# Swapping side chains in a minibinder against a Bacteriovoracales nucleotidyltransferase

The target is a nucleotidyltransferase from Bacteriovoracales.

Target sequence: MKLSEIVTELKAAKINYMIVGGYAVNFHGYSRNTVDIDLIIKLTLANLKKVEKILNGLGMVSKLPIDAASVFKFREEYIQNRNMIAWNFYSEEDPTDQVDILITHDVSDFKAEKFKVGDMIFKVISKDDLIAMKKESGREKDLLDIKELSK

Starting binder: MEVTFDEIAAEMKKYGISADNTHFAIVDLAMGDPDFEIKKVPREGDDMSFYVADLDKVLAKILAHGKKLAAQ

Folding the sequences together gives this model.
């Protein structure tokens, strides 16, 4: 699954979104191999339904037996009691193709930066907010990303 | 017997297990039990889907887990 395909659909549906994770690191100038697409959206029921429809239409399915309505209704329970960070979708044709919709944060929590690549504009979490998010997670790869992003 | 998640919730209610705890039991089993079988079924003329399971295969697991959640 290519990032450009998903962003095209998100823009067409007028979903307020922001790219985070490994692709955001790449956009900010530290190129490393990344396969997962990580997104933050405005977490309304309408947007969750639209994202589900878009991803299902691209051949991707929810890993867990949850839907937009249950994510919206039970978001806090999923975070607090099941340690769920994201609503994960994977491609049935190639399960290594994955998209995560983060549920722990909303686009309103962060500032976006826009990146133009050809005729496309991508919305990406700001460099400062990306660093802050990675400090919260504390994983070993996040420490390396922080070092490179801070140069 | 193939049943929907709503039909499972109705059955669990007979044992005193709430619809919410039935949902959480299904999610927890889907995360942690590789033998827990459910499937997603598309609806004709609508891109919405729903989930079904074989009640005979899932009842005991959902009931046991639902009771644990209710005791918390």
């Amino acid at each position: 699954m290519k990032l450009s395909e998903i962003v095209t659909e998100l823009k067409a549906a007028k979903i307020n979104y922001m790219i985070v994770g490994g692709y955001a690191v790449n956009f900010h100038g530290y190129s490393r191999n990344t396969v997962d697409i990580d997104l933050i959206i405005k977490l309304t029921l309408a947007n969750l339904k639209k994202v589900e429809k878009i991803l299902n239409g691209l051949g991707m399915v929810s890993k867990l037996p949850i839907d937009a309505a249950s994510v919206f209704k039970f978001r806090e329970e999923y975070i607090q009691n099941r340690n769920m960070i994201a609503w994960n979708f994977y491609s049935e044709e190639d399960p290594t193709d994955q998209v995560d919709i983060l549920i722990t944060h909303d686009v309103s929590d962060f500032k976006a930066e826009k990146f133009k690549v050809g005729d496309m504009i991508f919305k990406v979490i700001s460099k400062d907010d990306l660093i802050a998010m990675k400090k919260e997670s504390g994983r070993e790869k996040d420490l390396l990303d922080i070092k490179e992003l801070s140069k | 017997m193939e049943v929907t998640f709503d039909e499972i919730a109705a059955e669990m209610k007979k044992y005193g297990i709430s619809a919410d705890n039935t949902h959480f039991a299904i999610v927890d089993l889907a995360m942690g039990d590789p033998d827990f079988e459910i499937k997603k079924v598309p609806r004709e003329g609508d891109d919405m889907s729903f989930y079904v399971a074989d009640l005979d295969k899932v009842l005991a697991k959902i009931l046991a887990h639902g009771k644990k959640l209710a005791a918390q």

All structures and outcomes here are computed predictions, untested by experiment.

## The binder's helices and loop

The first step makes the binder swaps His23Phe and Lys40Ser. His23, in helix 2, packs on target Phe74 and hydrogen-bonds to target Tyr78, while loop residue Lys40 grazes target Asn56. Is the target predicted to be held more firmly than by the starting design, our incumbent?

No, far less firmly, and no reliable pose emerges. Phenylalanine cannot make histidine's hydrogen bond, which may matter, but either swap could be responsible.

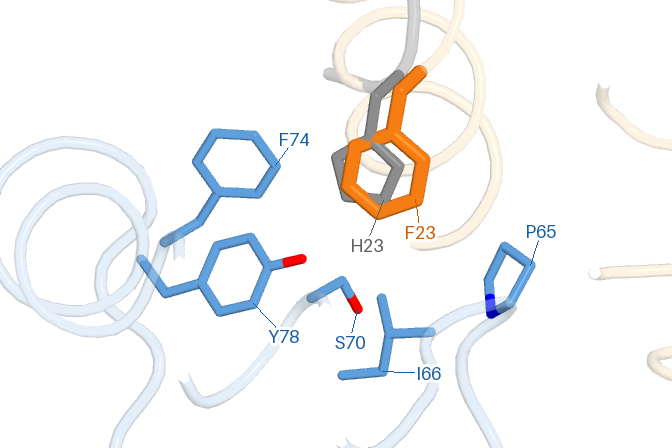
His23Phe near target Ser70, Phe74 and Tyr78, with the old side chain gray, the new one orange and target residues blue. In every panel, a dashed line is a polar contact in that particular model; some don't hold up in repeat predictions, and the text doesn't count them.

Val41Ile, in the loop, and Lys57Gln, in helix 3, replace binder residues with no steady target contact. Is it correct to expect this variant to outperform the incumbent?

Correct: predicted binding is far better, and both swaps are carried forward. Neither new residue makes steady contact, but the pose shifts. Binder Lys39 and Lys40 form salt bridges with target Glu92 and Glu52, respectively. Lys40 also packs on target Pro65, which binder Phe5, Ile38 and Tyr51 leave. The benefit seems indirect and cannot be assigned to one swap.

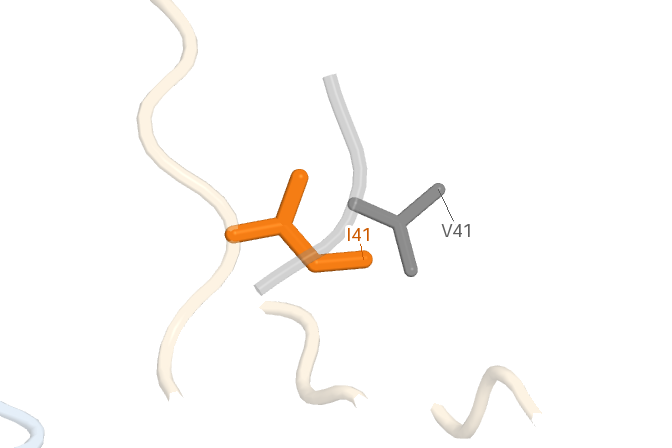
Val41Ile, with no target residue close enough to draw.

Binder Val58, in helix 3, also lacks a steady contact. Will Val58Thr strengthen predicted binding?

No, it stays about the same, and the incumbent remains. Thr58 stays off the interface, while binder Ile38 regains target Pro65. A similarly sized side chain away from the target plausibly changes little.

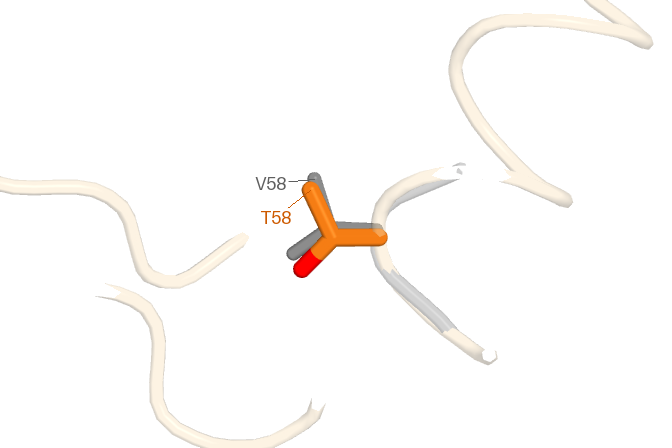
Val58Thr, with no target residue in drawing range.

## Around the target's Pro65 loop

The next step pairs Phe50Trp with Leu69Ala. Binder Phe50, on strand 2, packs on target Pro65, and binder Leu69, in helix 3, brushes target Arg82. Do these swaps give a firmer predicted hold?

No, a far looser one. Neither replacement keeps a steady contact, and the pose moves. Binder Phe5 and Ile38 now touch target Pro65, but binder Lys39 and Lys40 lose their salt bridges. Tryptophan may fit poorly against the proline, though shortening Leu69 could also unsettle the binder.

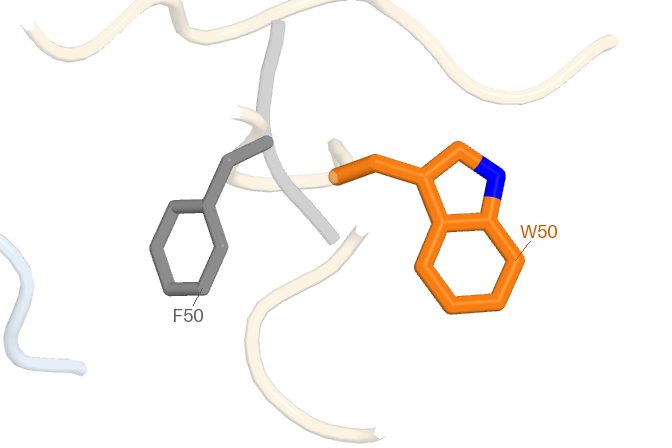
Phe50Trp, with the earlier binder overlaid and no target residue close enough to draw.

Now take Glu44Phe with Phe50Ala. Binder loop residue Glu44 packs and forms a salt bridge with target Lys53, while Phe50 rests on target Pro65. Is it right to predict that this variant beats the incumbent?

No, it is predicted to do far worse. Neither new residue holds a target contact, and the salt bridges from binder Lys39 and Lys40 disappear. Losing a paired charge and losing a packing ring are both plausible causes.

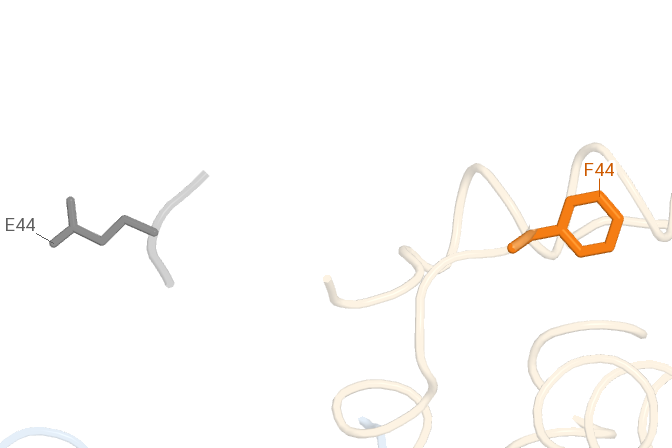
Glu44Phe, with the earlier binder overlaid and no target residue nearby.

Binder Ala30, in helix 2, packs on target Pro65. Will Ala30Ser let the modelled binder engage more strongly?

No, far less strongly, with no dependable pose. This lone swap adds just a hydroxyl, suggesting that the spot tolerates polarity poorly. Serine also favors helices less than alanine does.

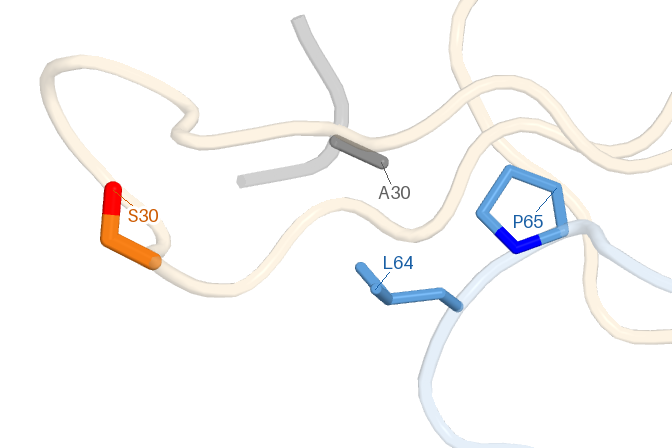
Ala30Ser on the earlier design's pose, beside target Leu64 and Pro65.

Ser49His changes a residue on the binder's strand 2 that has no steady target contact. Is the target then expected to be bound more firmly?

Yes, more firmly, and this variant becomes the incumbent. His49 makes no steady contact either. Binder Ile38 gains target Pro65 and binder Pro42 gains target Asn56, while binder Phe24 leaves target Tyr78 and binder Glu44 loses its bridge to target Lys53. These exchanges do not clearly explain the gain.

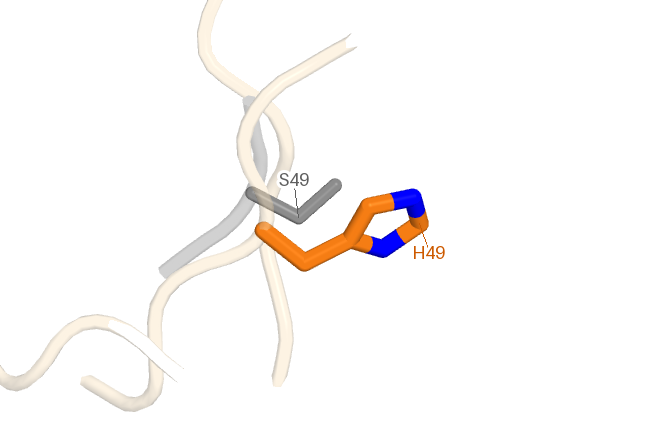
Ser49His, with no target residue close enough to show.

Consider Met31Trp with Lys40Phe. Binder Met31, in helix 2, packs on target Leu64. Binder Lys40 bridges to target Glu52 and lies along target Pro65, Ile66 and Asp67. Is it correct to expect better binding than the incumbent's?

Incorrect: the prediction is far worse, and no trustworthy pose is found. Tryptophan may crowd a space that flexible methionine fits, and phenylalanine has no charge to pair with the glutamate.

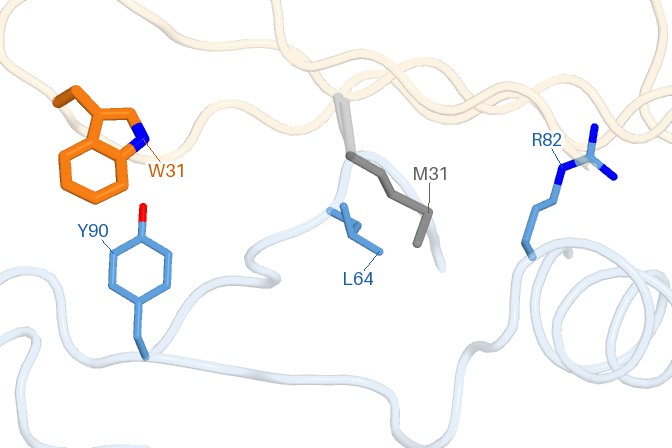
Met31Trp on the earlier design's pose, near target Leu64, Arg82 and Tyr90.

This step combines Ala30Leu and Asp46Glu. Binder Ala30 sits against target Pro65, and loop residue Asp46 only skims target Lys49 and Asp67. Will predicted engagement be stronger?

No, far weaker. Leu30 reaches target Leu64 as well as Pro65, Glu46 remains marginal, and binder Ile38 loses the proline. Leucine may wedge the surfaces apart. Taken with the serine result, this suggests that position 30 needs to be both small and nonpolar, although Asp46Glu may contribute.

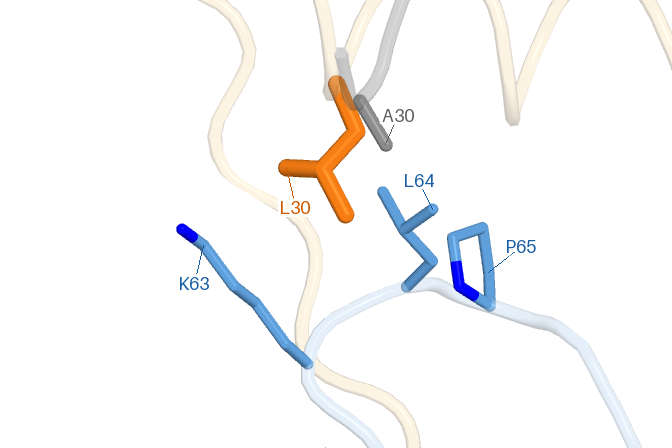
Ala30Leu beside target Lys63, Leu64 and Pro65.

## Helix 2 and the target's Phe74–Arg82 surface

Phe24Tyr and Phe50Tyr each add a hydroxyl to a binder ring. Phe24, in helix 2, packs on target Phe74, Glu77 and Arg82, and Phe50 on target Pro65. Is the modelled hold firmer?

No, it is less firm. Both tyrosines keep the old partners, so contacts alone do not explain the decline. One or both hydroxyls may give up water without finding a hydrogen bond in return.

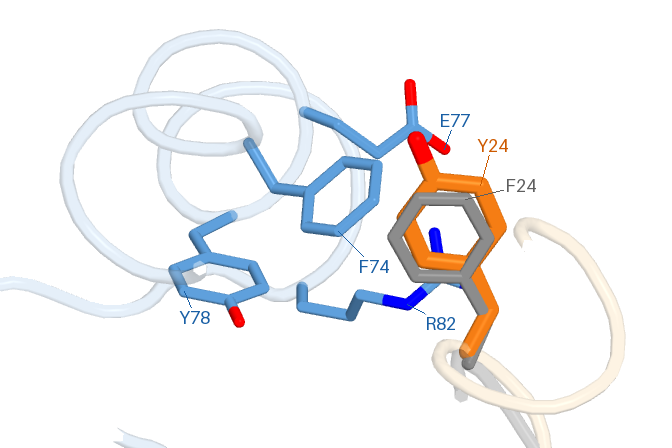
Phe24Tyr among target Phe74, Glu77, Tyr78 and Arg82.

Next come Asp6Ser and Phe24Leu. Binder Asp6, in helix 1, has no steady contact, while Phe24 lies on target Phe74, Glu77 and Arg82. Is it fair to predict that this pair outperforms the incumbent?

It is: predicted binding improves, and both swaps are kept. Leu24 retains the same partners, Ser6 stays off the interface, and binder His23 adds target Ser70. A smaller hydrophobic side chain may let helix 2 settle more snugly, but the credit cannot be separated from Asp6Ser.

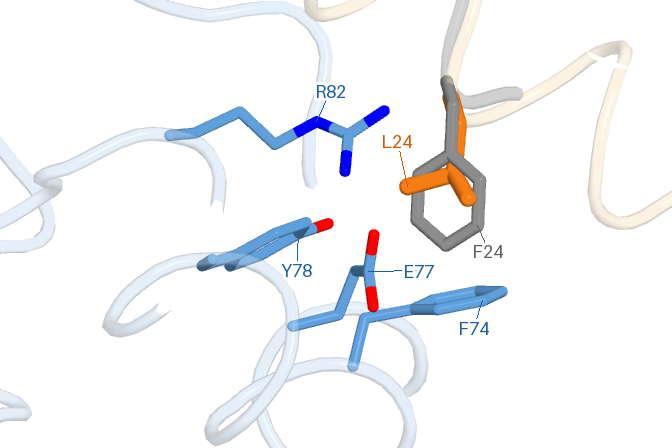
Phe24Leu among target Phe74, Glu77, Tyr78 and Arg82.

Asp20Leu and His23Trp both alter helix 2. Binder Asp20 bridges to target Lys73 and packs on Phe74. Binder His23 packs on target Ser70 and Phe74 and hydrogen-bonds to Tyr78. Will the variant be predicted to bind more strongly?

No, far less strongly. Leu20 touches target Phe74 and Glu77, while Trp23 spreads over target Ile66, Ser70, Phe74 and Tyr78, hydrogen-bonding to Ser70. However, the Lys73 bridge and Tyr78 hydrogen bond vanish, and binder Leu24, Ile26 and Met31 lose packing. New contacts, even a bridge from binder Asp46 to target Lys49, apparently cannot compensate.

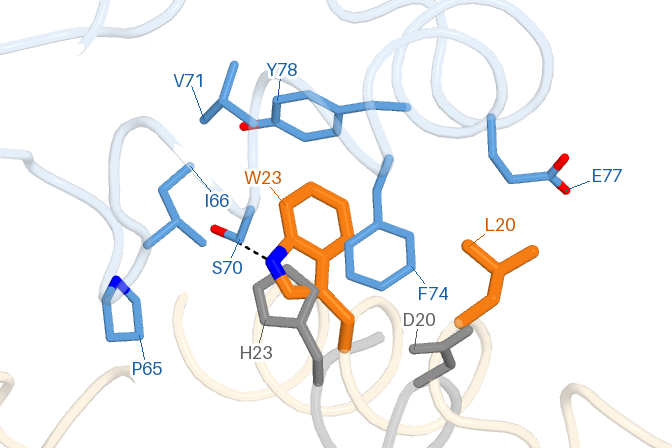
Asp20Leu and His23Trp near target Ile66, Ser70, Phe74, Glu77 and Tyr78.

Another step joins Leu24Pro to Lys40Leu. Binder Leu24 packs on target Phe74, Glu77 and Arg82, and binder Lys40 pairs with target Glu52 while lining Pro65, Ile66 and Asp67. Is the expected grip firmer?

No, far looser. Pro24 only grazes target Glu77 and Arg82, Leu40 keeps just target Asp67, and binder Asp20 leaves target Phe74. Proline tends to disrupt helices and leucine cannot form a salt bridge, so either could do the damage.

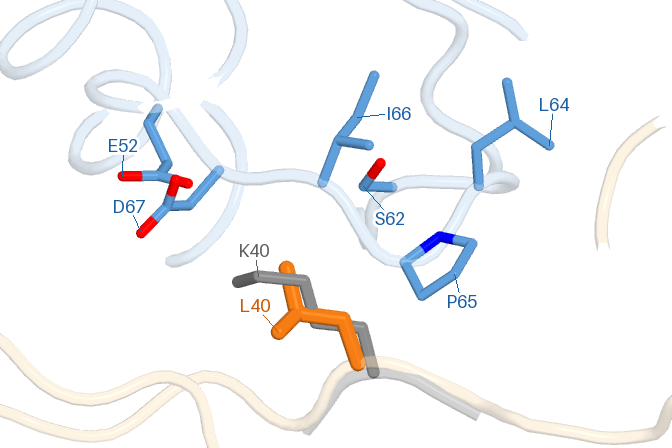
Lys40Leu near target Glu52, Pro65, Ile66 and Asp67.

Asp28Ala and Lys39His replace binder residues that form salt bridges, Asp28 in helix 2 with target Arg82 and Lys39 in the loop with target Glu92. Is it correct to expect this variant to surpass the incumbent?

Incorrect: predicted binding is on par, and the incumbent stays. Ala28 packs on target Arg82, and His39 has no steady contact. Binder Val27 gains target Tyr78, while binder Leu24 and Lys40 lose some packing. The bridges may be worth little, perhaps because water competes for them, or the new packing may offset their loss.

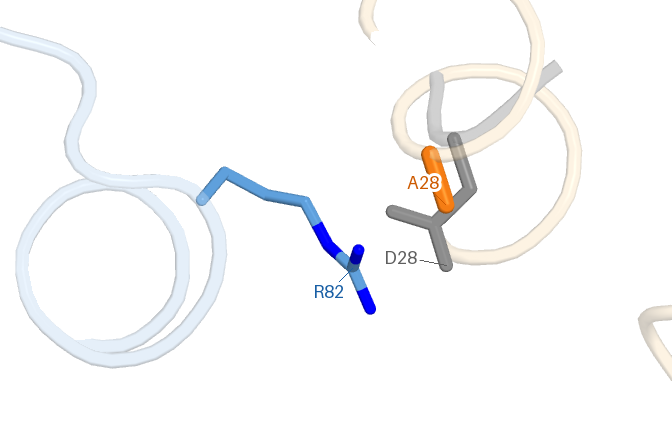
Asp28Ala beside target Arg82.

## Target Leu64, Pro65 and Arg82

Met31Trp is now paired with Lys40Tyr. Binder Met31 packs on target Leu64 and Arg82, and binder Lys40 meets target Glu52, Pro65, Ile66 and Asp67. Will modelled engagement strengthen?

No, it is far weaker, with no credible pose. Tyrosine, like phenylalanine, lacks lysine's charge and flexibility. Because Met31Trp accompanies both aromatic swaps, its bulk remains an equally possible cause.

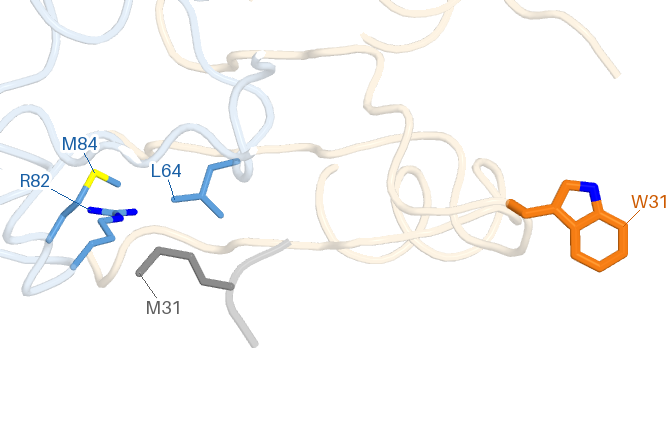
Met31Trp on the earlier design's pose, near target Leu64, Arg82 and Met84.

Ile38Val and Phe50Met change binder residues that pack on target Pro65 from the loop and strand 2. Is the target predicted to be held more firmly?

No, far less firmly. Val38 scarcely reaches the proline and Met50 has no steady contact. The pose shifts, bringing binder Phe5 onto target Pro65 but pulling binder Ile26 off it and breaking the bridges from binder Lys39 and Lys40. Packing around the proline probably helps position the binder's loop.

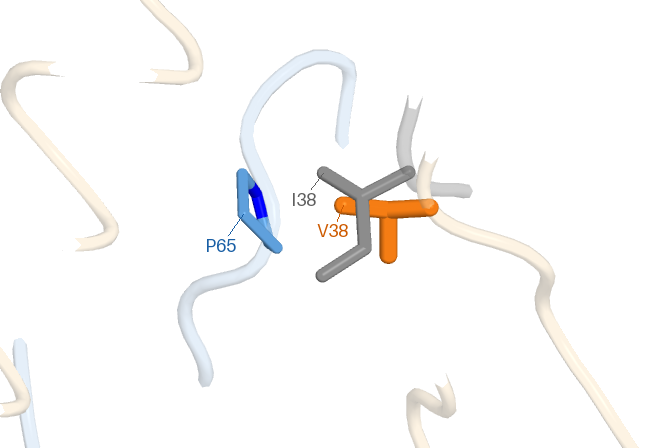
Ile38Val beside target Pro65.

Take Ala30Ile with Leu69Glu. Binder Ala30 packs on target Pro65, and binder Leu69 lightly touches target Arg82. Is it right to predict an advantage over the incumbent?

No, the prediction is far worse and yields no reliable pose. Branched isoleucine may be too large for position 30, as leucine seemed to be, though a charge at position 69 could also disturb the binder.

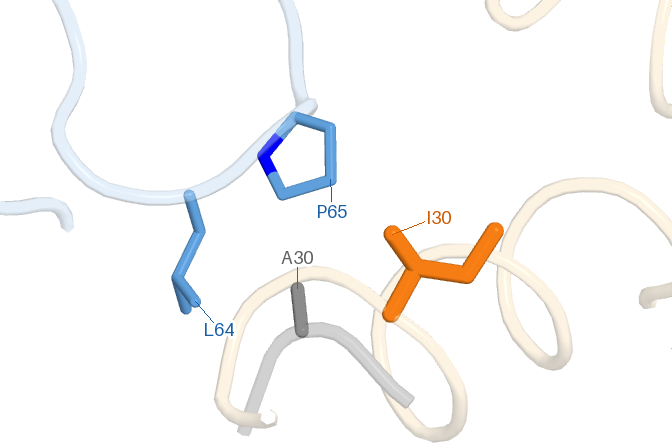
Ala30Ile on the earlier design's pose, beside target Leu64 and Pro65.

Phe50Met on its own replaces the binder ring resting on target Pro65. Will predicted binding be stronger?

No, far weaker, with no dependable pose, so this swap is harmful even without Ile38Val. Aromatic rings stack well on proline, yet the tryptophan and tyrosine variants also fall short, albeit alongside other swaps. The site seems to favor phenylalanine's particular size and plain, flat face.

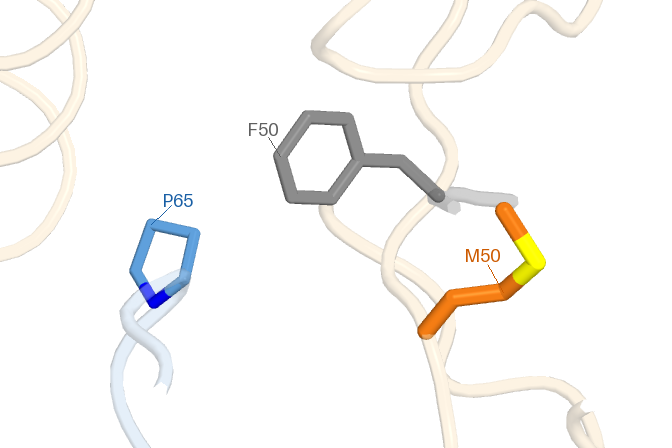
Phe50Met on the earlier design's pose, beside target Pro65.

Binder Asp28 forms a salt bridge with target Arg82. Does Asp28Gln give a firmer computed hold?

No, a less firm one. Gln28 only brushes target Glu77 and Asn81. Binder Leu24 loses target Arg82, although binder Val27 and Met31 gain packing elsewhere. Since the alanine variant holds level without the bridge, lost charge may not be the whole reason. Unlike alanine, the longer glutamine does not pack on the arginine.

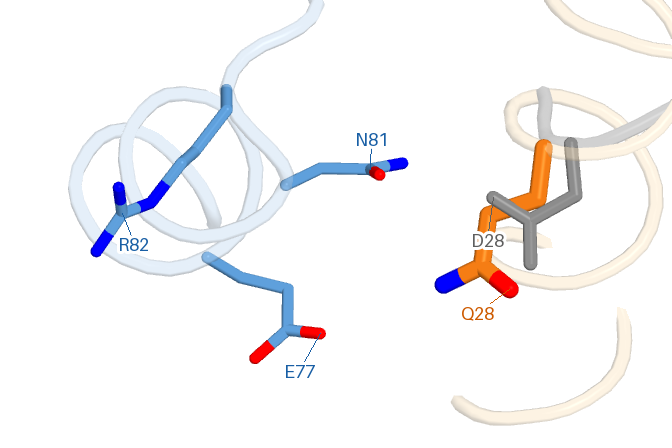
Asp28Gln near target Glu77, Asn81 and Arg82.

## What this target wants

The best design carries Asp6Ser, Phe24Leu, Val41Ile, Ser49His and Lys57Gln. It has a confidently modelled interface and is predicted to bind far better than the starting design.

Final binder: MEVTFSEIAAEMKKYGISADNTHLAIVDLAMGDPDFEIKKIPREGDDMHFYVADLDQVLAKILAHGKKLAAQ

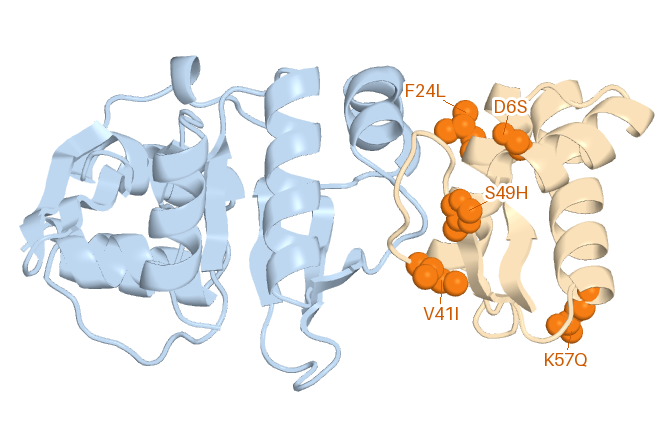
The final complex, with the target pale blue, the binder pale orange and side chains that differ from the start as orange spheres.

The predictions favor close, nonpolar packing around target Pro65, supplied by binder Ile26, Ala30, Ile38 and Phe50. The clearest evidence, from lone swaps, supports alanine at 30 and phenylalanine at 50. Nearby, they favor flexible Met31 against target Leu64 and Arg82.

Along the binder's helix 2, they favor Asp20 paired with target Lys73, His23 hydrogen-bonded to target Tyr78, and a moderately sized hydrophobe, Leu24, against target Phe74, Glu77 and Arg82. Position 28 appears to suit a short side chain that meets Arg82. In the binder's loop, they favor Lys40, whose charge reaches target Glu52 while its long chain lines Pro65 to Asp67. These preferences rest mostly on paired swaps. Binder Pro42 and Met48 add packing but are never varied, and the bridge from binder Lys39 to target Glu92 seems more dispensable.

The predictions argue against polarity or bulk at binder position 30, larger rings at 23 and 31, proline within helix 2, and replacing Lys40 or Phe50. Extra contacts alone are a poor guide, and positions off the interface deserve attention, since most of the retained swaps make no steady contact with the target.